The target is an S-adenosyl-L-methionine-dependent methyltransferase from Aspergillus.

Target sequence: MEEDPETTLQRLTTQLTTTPQAFPTCCLSLSTPLLETLAALLPKKPNYTLSIGSGSGLLEALLTHNHPTLQIEGVEVNPTVNRYIAEQDMHVVTGTWDLLSWRVPGAKAWMFVYPREPKLVERYIETFGEGGVVEVILWLGPRADWGDYVGCFEGRGFGVERVVGVEGGLEGFEMLAVVGRVGSSG

Starting minibinder: MKELTEEVKEYLESFESIEEFSRLIRSGKMHPRAAYYKKKDKVRERFGSEELAEYLRKLYKKALRELKKEYSEKGLDEEFDILYGGDLDE

Modelled complex:
Amino acid sequence: MEEDPETTLQRLTTQLTTTPQAFPTCCLSLSTPLLETLAALLPKKPNYTLSIGSGSGLLEALLTHNHPTLQIEGVEVNPTVNRYIAEQDMHVVTGTWDLLSWRVPGAKAWMFVYPREPKLVERYIETFGEGGVVEVILWLGPRADWGDYVGCFEGRGFGVERVVGVEGGLEGFEMLAVVGRVGSSG
Amino acid sequence: MKELTEEVKEYLESFESIEEFSRLIRSGKMHPRAAYYKKKDKVRERFGSEELAEYLRKLYKKALRELKKEYSEKGLDEEFDILYGGDLDE
């Protein structure tokens, strides 16, 4: 019998430490400082964050479990990969390259956690970024992949404000890029 | 042209290196993608080479196919596909 998702979230909340820990259902290693770093960057209700490619939803669910003032919604092609995000907060697109066009325009934040395709990130930025309301975009993944993604944000009205590593609770081979608008409001 | 140095080849092909990597992926304690990047970073840190990606991708896919066979022998094909299927292009 599988453990109930809420019981898992409670257990992992007590299990996480300052040392990043790996989980089989989440590519990103997790730590208490990482959850706090992310929560400080994300907008509070009634604003919301879209996590594009949310996978099992473990990170997103832990964030909202520990910080109920956050609204985080997931986007996936295959709904069966989700285990932890509530059904009403999950969005399904029909193909790997399809965009979630109805919910993205209102999101104040986007997260890309271990994305597989730079061109998908580029398409979200091109389609919804320059004229939209998004204020912060978070990219979390291996340092080795960052070179493939940094160009998605440069020259498109956004800029990398900072890169966070172990000081923000990540593994040494992982990073967080915090991306904001260049020259917003004028 | 970028070739692996003999030192790096010897390390990557050693029984201990291959067994360590395979065990990490097969343990079920870490997502295989994370294990791949952790191994890649360790090799880069030790040898300073950025040119290992394709060779490591070959080793990764080999280990993942072995994991798939173990899941299939237990009747868990669907669970493998849900967790890891996106990492096999074949």
């Amino acid at each position: 019998m599988e453990e109930d998702p809420e019981t898992t979230l409670q257990r992992l909340t007590t299990q996480l430490t300052t040392t990043p820990q790996a989980f089989p259902t989440c590519c990103l290693s997790l730590s208490t400082p990482l959850l706090e770093t992310l929560a400080a960057l994300l907008p509070k209700k009634p604003n919301y964050t879209l996590s594009i490619g949310s996978g099992s939803g473990l990170l997103e669910a832990l964030l909202t479990h520990n910080h109920p003032t956050l609204q985080i919604e997931g986007v996936e092609v295959n709904p069966t990969v989700n285990r932890y995000i509530a059904e009403q907060d999950m969005h399904v697109v029909t193909g790997t390259w399809d965009l979630l066009s109805w919910r993205v325009p209102g999101a104040k934040a986007w997260m890309f956690v271990y994305p597989r395709e730079p061109k998908l990130v580029e398409r979200y930025i091109e389609t919804f970024g320059e004229g939209g309301v998004v204020e912060v975009i978070l990219w979390l993944g291996p340092r080795a992949d960052w070179g493939d993604y940094v160009g998605c944000f440069e020259g498109r009205g956004f800029g990398v404000e900072r890169v966070v590593g172990v000081e923000g609770g990540l593994e040494g081979f992982e990073m967080l890029a915090v991306v904001g608008r260049v020259g917003s409001s004028g | 042209m970028k070739e692996l140095t003999e030192e790096v080849k010897e390390y990557l092909e050693s029984f201990e290196s291959i067994e360590e990597f395979s065990r990490l992926i097969r343990s079920g304690k870490m997502h295989p993608r994370a294990a791949y990047y952790k191994k890649k970073d360790k090799v880069r840190e030790r040898f300073g080479s950025e040119e290992l990606a394709e060779y490591l991708r070959k080793l990764y896919k080999k280990a993942l196919r072995e994991l798939k066979k173990e899941y299939s022998e237990k009747g868990l094909d669907e669970e493998f596909d849900i967790l890891y299927g996106g990492d096999l292009d074949e």

All structures and outcomes here are computed predictions, not measurements, and real binding may differ.

## Trial 1: K29H

Problem: What does K29H, in a loop of the starting binder, do?

Solution: Predicted binding is weaker. K29 only grazes target A22, F23 and P24, and the mutant cannot be placed reliably, so the contacts leave the loss unexplained.

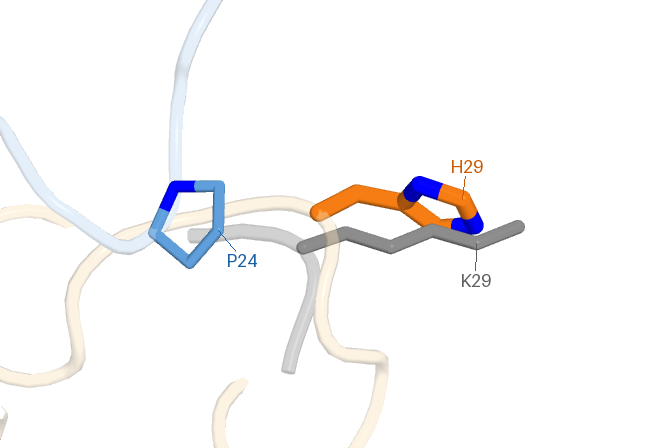
K29H is shown near target P24, with the old side chain gray, the new one orange and the target's residues blue. In every panel, a dashed line is a polar contact in that particular model; the discussion ignores those that don't recur across predictions.

## Trial 2: D41L and Y84R

Problem: How does the starting design fare with D41L in helix 3 and Y84R in helix 5?

Solution: Predicted affinity falls. Binder D41 rests against target F173, and Y84 brushes target P24. The new arrangement is uncertain, and neither mutation can be blamed alone.

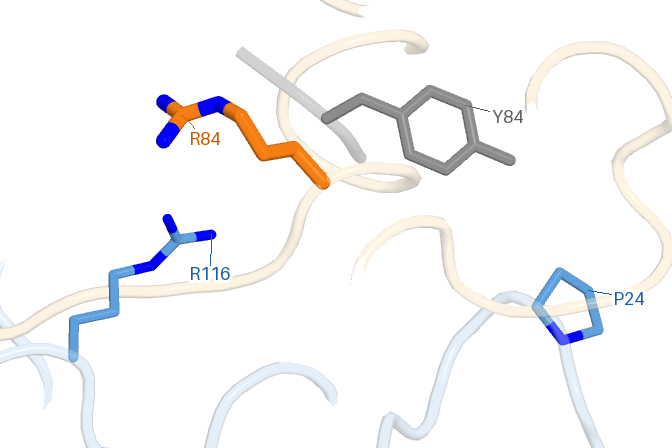
Y84R is shown with target P24 and R116.

## Trial 3: R33K, Y37R, K38I and I82E

Problem: What if helix 3 takes R33K, Y37R and K38I, and helix 5 takes I82E?

Solution: This is expected to be a far weaker binder. Binder R33 lies against target C27, Y114 and R116. Y37 contacts target Y114, P142, A144 and F173 and hydrogen-bonds to D145, while binder K38 and I82 meet target F173 and V81, respectively. Replacing a well-surrounded aromatic ring with a flexible cation could be costly, but the mutations come together and give no dependable structure.

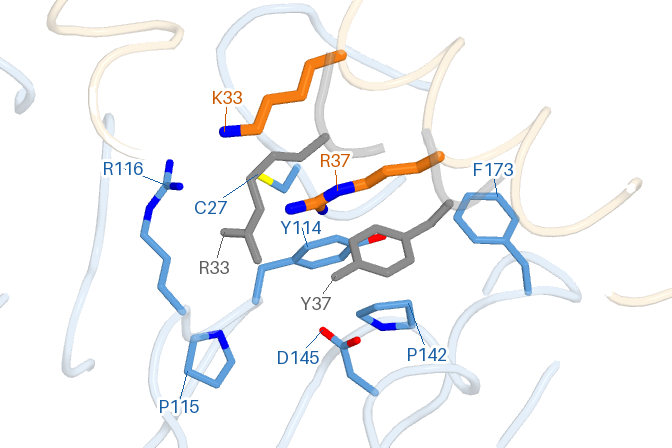
Y37R and R33K are laid onto the earlier design's pose, among target C27, Y114, P115, R116, P142, D145 and F173.

## Trial 4: M30E

Problem: How does the loop mutation M30E affect the complex?

Solution: It is predicted to destabilize it. Binder M30 leans on target A22, a nonpolar neighbor that probably suits methionine better than a carboxylate, though the mutant's placement is unclear.

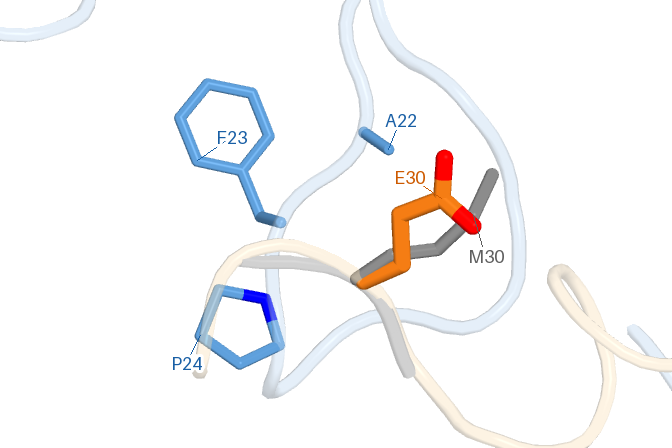
M30E is shown with target A22, F23 and P24.

## Trial 5: D41R

Problem: What follows when D41R reverses a charge in helix 3?

Solution: Predicted binding weakens. The short aspartate fits against target F173, where a longer side chain may be awkward. Without a trustworthy mutant structure, that remains a guess.

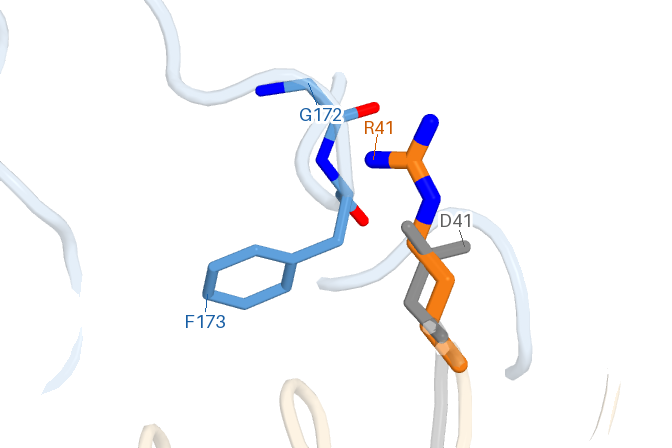
D41R is shown with target G172 and F173.

## Trial 6: A34G

Problem: Does the methyl group that A34G removes from helix 3 matter?

Solution: Its removal is predicted to be harmful. Binder A34 sits against target C27. The mutant's position is unresolved, but glycine would plausibly give up that contact and loosen the helix.

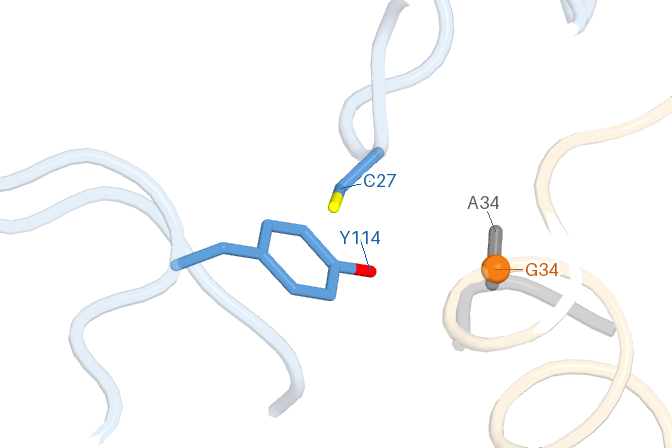
A34G is shown with target C27 and Y114.

## Trial 7: L83I

Problem: What comes of L83I, which moves a side-chain branch in helix 5?

Solution: Predicted affinity drops, and the starting design remains the running best. Binder L83 only skims target R83, and the mutant has no reliable placement, so contacts offer little explanation.

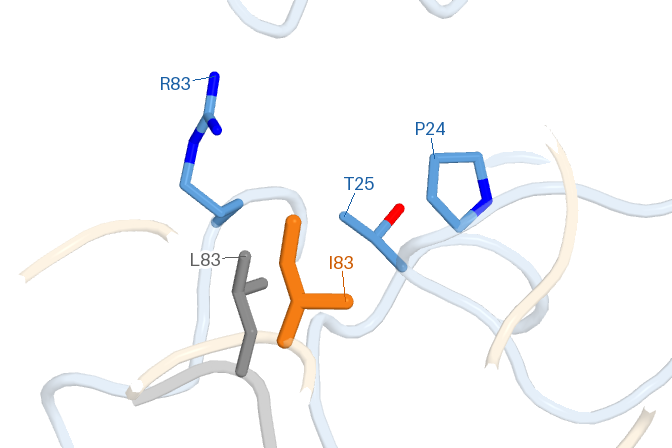
L83I is shown with target P24, T25 and R83.

## Trial 8: G86E

Problem: What happens when G86E adds an acid to helix 5?

Solution: Predicted binding is stronger, and this becomes the running best. Glycine hardly reaches target R116, whereas glutamate lies against it and forms a salt bridge, the likely source of the gain. Binder R33 also gains a hydrogen bond to the backbone of target P115.

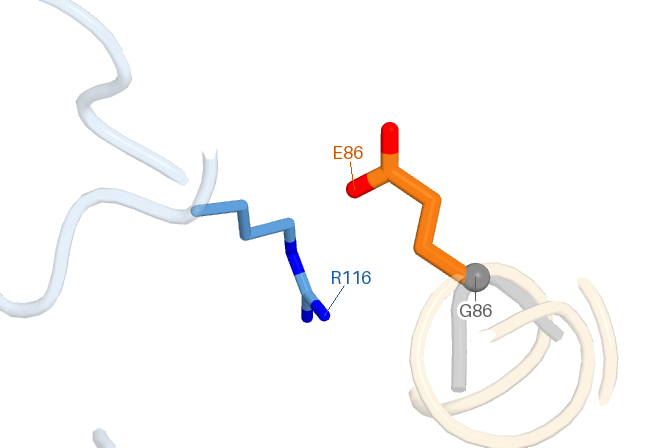
G86E is shown with target R116.

## Trial 9: A53D and D87N

Problem: How does the running best respond to A53D in helix 4 and D87N in helix 5?

Solution: Predicted affinity rises sharply, and both are carried forward. Binder position 87 trades a salt bridge with target R116 for a hydrogen bond, while position 53 has no lasting target contact before or after. The contacts do not explain so large a gain, and this trial alone cannot assign it.

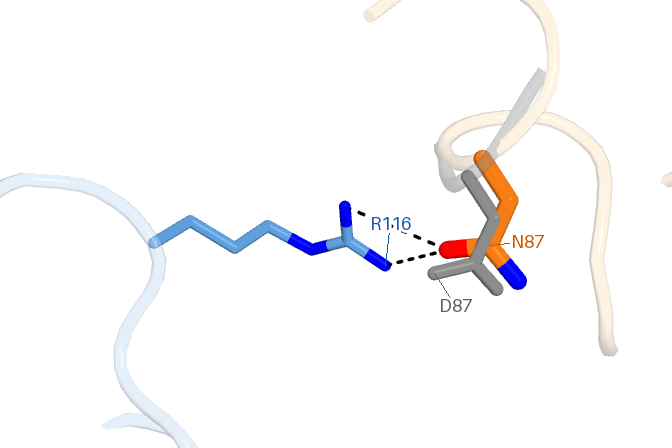
D87N is shown with target R116.

## Trial 10: N87W

Problem: What does a large aromatic ring in helix 5, N87W, do?

Solution: It is predicted to destabilize the complex. Tryptophan rests on target C27 and R116 but gives up the hydrogen bond to R116. Binder M30 loses target F173, binder I82 loses target V81, and binder Y84 loses the hydrogen bond it makes to the target P24 backbone in the running best. The bulky ring may shift the binder.

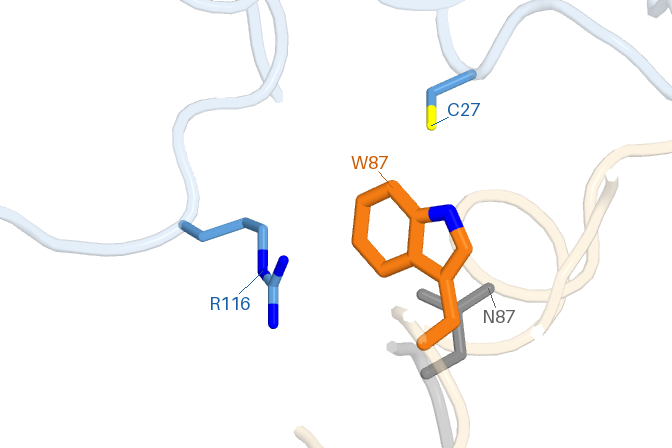
N87W is shown with target C27 and R116.

## Trial 11: N87D

Problem: What if N87D restores the original aspartate?

Solution: Predicted affinity is about the same, and the running best keeps N87. A salt bridge to target R116 replaces the hydrogen bond, and either seems to serve. This points to A53D as the source of the gain in trial 9, perhaps through an effect on the binder's own fold.

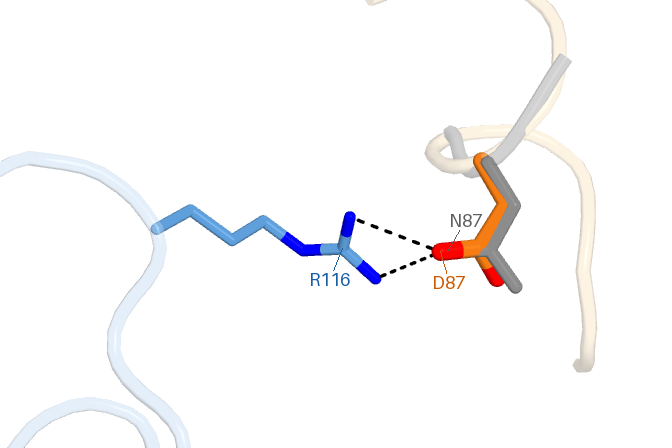
N87D is shown with target R116.

## Trial 12: K38V, D41L, R44K and Y84I

Problem: How do K38V, D41L and R44K in helix 3 fare alongside Y84I in helix 5?

Solution: Predicted binding is much weaker. In the running best, K38 and D41 contact target F173, R44 contacts target A144, and Y84 hydrogen-bonds to the target P24 backbone. Disturbing these together may unseat the binder, but no credible new structure shows which mutation matters.

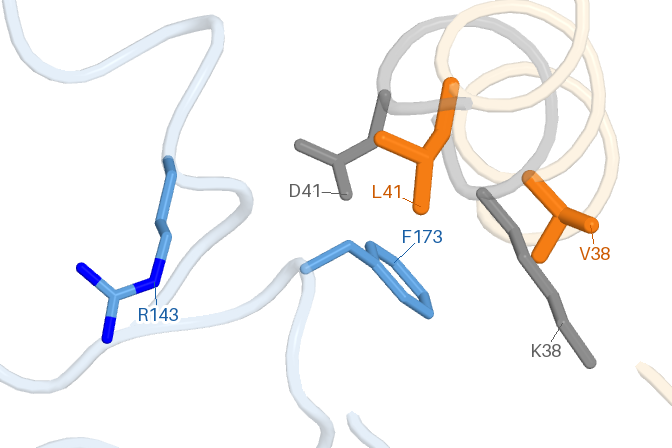
D41L and K38V are shown with target R143 and F173.

## Trial 13: D41E and L83K

Problem: What results from lengthening an acid with D41E and adding a charge with L83K?

Solution: Predicted affinity falls steeply. Binder E41 still meets target F173, K83 loses leucine's faint contact with target T25, and binder Y84 no longer bonds to target P24. Lysine may unsettle neighboring Y84, though the two mutations are not separated.

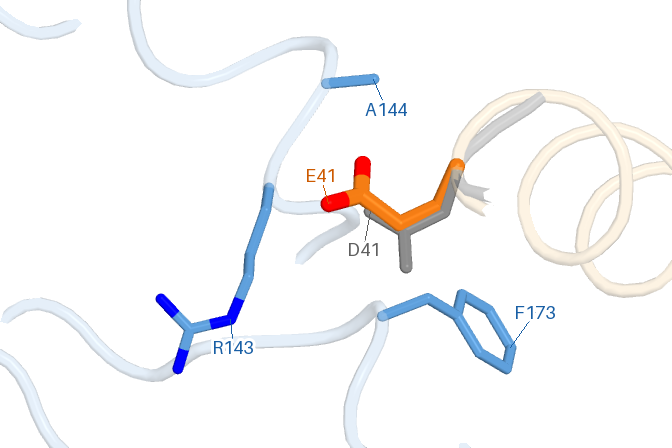
D41E is shown with target R143, A144 and F173.

## Trial 14: R33M

Problem: What happens when R33M removes a charge from helix 3?

Solution: The mutation is predicted to be harmless but no help, so R33 stays. Methionine keeps the contacts with target C27 and Y114, but loses the one with R116 and the hydrogen bonds to the Y114 and P115 backbones. Relief of repulsion between binder R33 and target R116 may offset those losses.

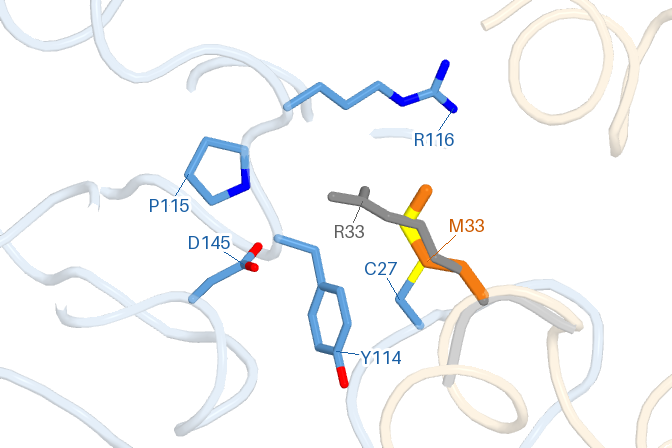
R33M is shown with target C27, Y114, P115, R116 and D145.

## Trial 15: Y55F, R57K, S72A and N87D

Problem: What if Y55F, R57K and S72A in helix 4 accompany N87D?

Solution: This is expected to be a stronger binder, and it becomes the running best. Binder D87 regains its salt bridge with target R116, but that alone made little difference in trial 11. The helix 4 positions make no sustained target contact, so they may help indirectly, separately or in combination.

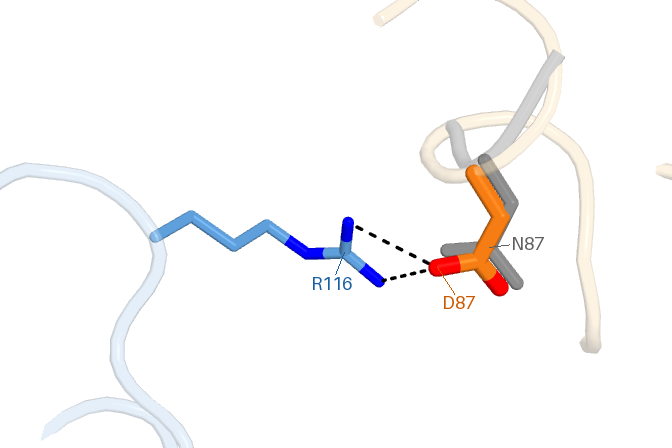
N87D is shown beside target R116.

## Trial 16: H31W, D41Y, I82Y and E90D

Problem: How do the loop mutations H31W and E90D fare with the helical mutations D41Y and I82Y?

Solution: They are predicted to destabilize the complex greatly. Binder H31 nestles against target P24, C26 and C27 and shares a backbone hydrogen bond with F23, whereas tryptophan retains only C27. Binder Y41 keeps target F173 and adds a hydrogen bond to the G172 backbone. Y82 keeps target V81 and exchanges T80 for N78, and binder position 90 stays unengaged.

Elsewhere, binder R33 stops resting against target C27 and Y114, and Y84 loses its bond to target P24. The larger rings may pry the interface out of register.

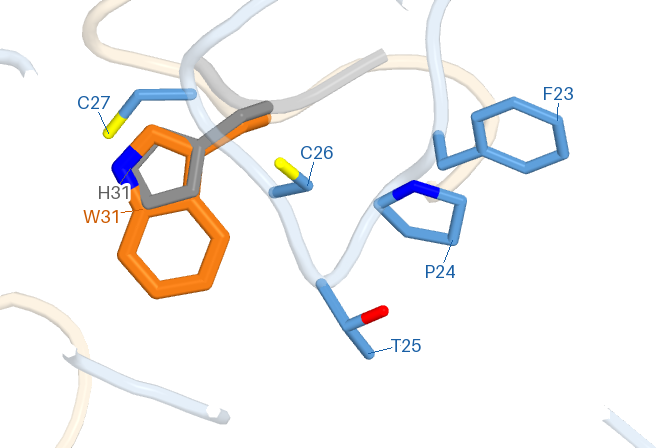
H31W is shown with target F23, P24, T25, C26 and C27.

## Trial 17: K29A, M30E, K40L and D41M

Problem: What comes of K29A and M30E in the loop with K40L and D41M in helix 3?

Solution: Predicted binding is weaker, so none is kept. Binder A29 and M41 preserve their predecessors' contacts, but E30 holds target A22 without F173, and L40 draws back from target A144. Binder R33 gains a salt bridge with target D145, while Y84 loses its bond to target P24. M30E is a plausible contributor, given trial 4, but is not isolated here.

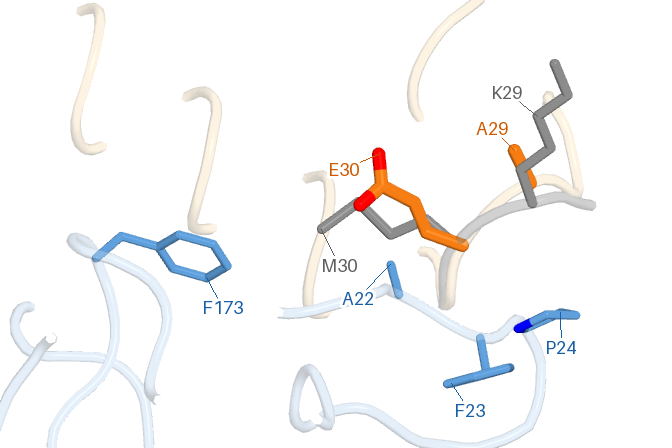
M30E and K29A are shown with target A22, F23, P24 and F173.

## What the predictions favor

The overall best comes from trial 15 and is predicted to bind far more strongly than the start. It carries A53D, Y55F, R57K, S72A and G86E, with position 87 back at aspartate.

Final sequence: MKELTEEVKEYLESFESIEEFSRLIRSGKMHPRAAYYKKKDKVRERFGSEELDEFLKKLYKKALRELKKEYAEKGLDEEFDILYGEDLDE

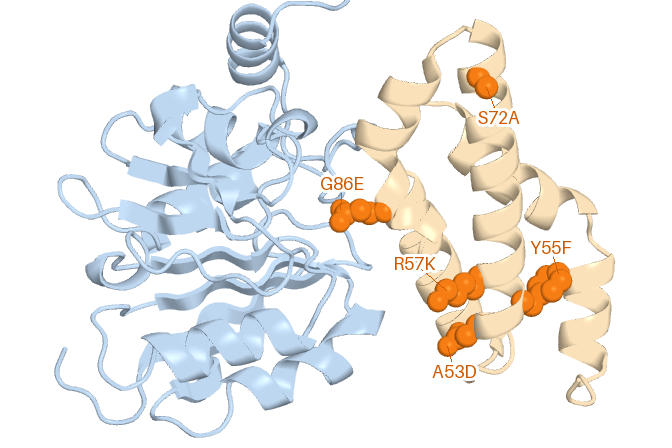
The final complex is shown with the target pale blue, the binder pale orange and the side chains that differ from the start as orange spheres.

The predictions favor acidic or polar partners for target R116: glutamate at binder position 86, and aspartate or asparagine at 87. They also favor the helix 4 mutations, especially A53D, for reasons the contacts do not reveal.

Along target A22 to C27, the favored binder keeps nonpolar M30, H31 with its backbone hydrogen bond, and small A34. It also keeps Y84, whose bond to target P24 disappears in several variants with weaker predicted binding. Binder position 33 accepts a long side chain, arginine or methionine, against target C27 and Y114. Aromatic Y37 spans target Y114, P142, A144, D145 and F173, and I82 covers target T80 and V81, although neither is tested alone.

The predictions argue against tryptophan at binder position 87, glutamate at 30, glycine at 34, histidine at 29 and isoleucine at 83. They also favor keeping the short D41 beside target F173: every variant replacing it has lower predicted affinity, though most carry other mutations too.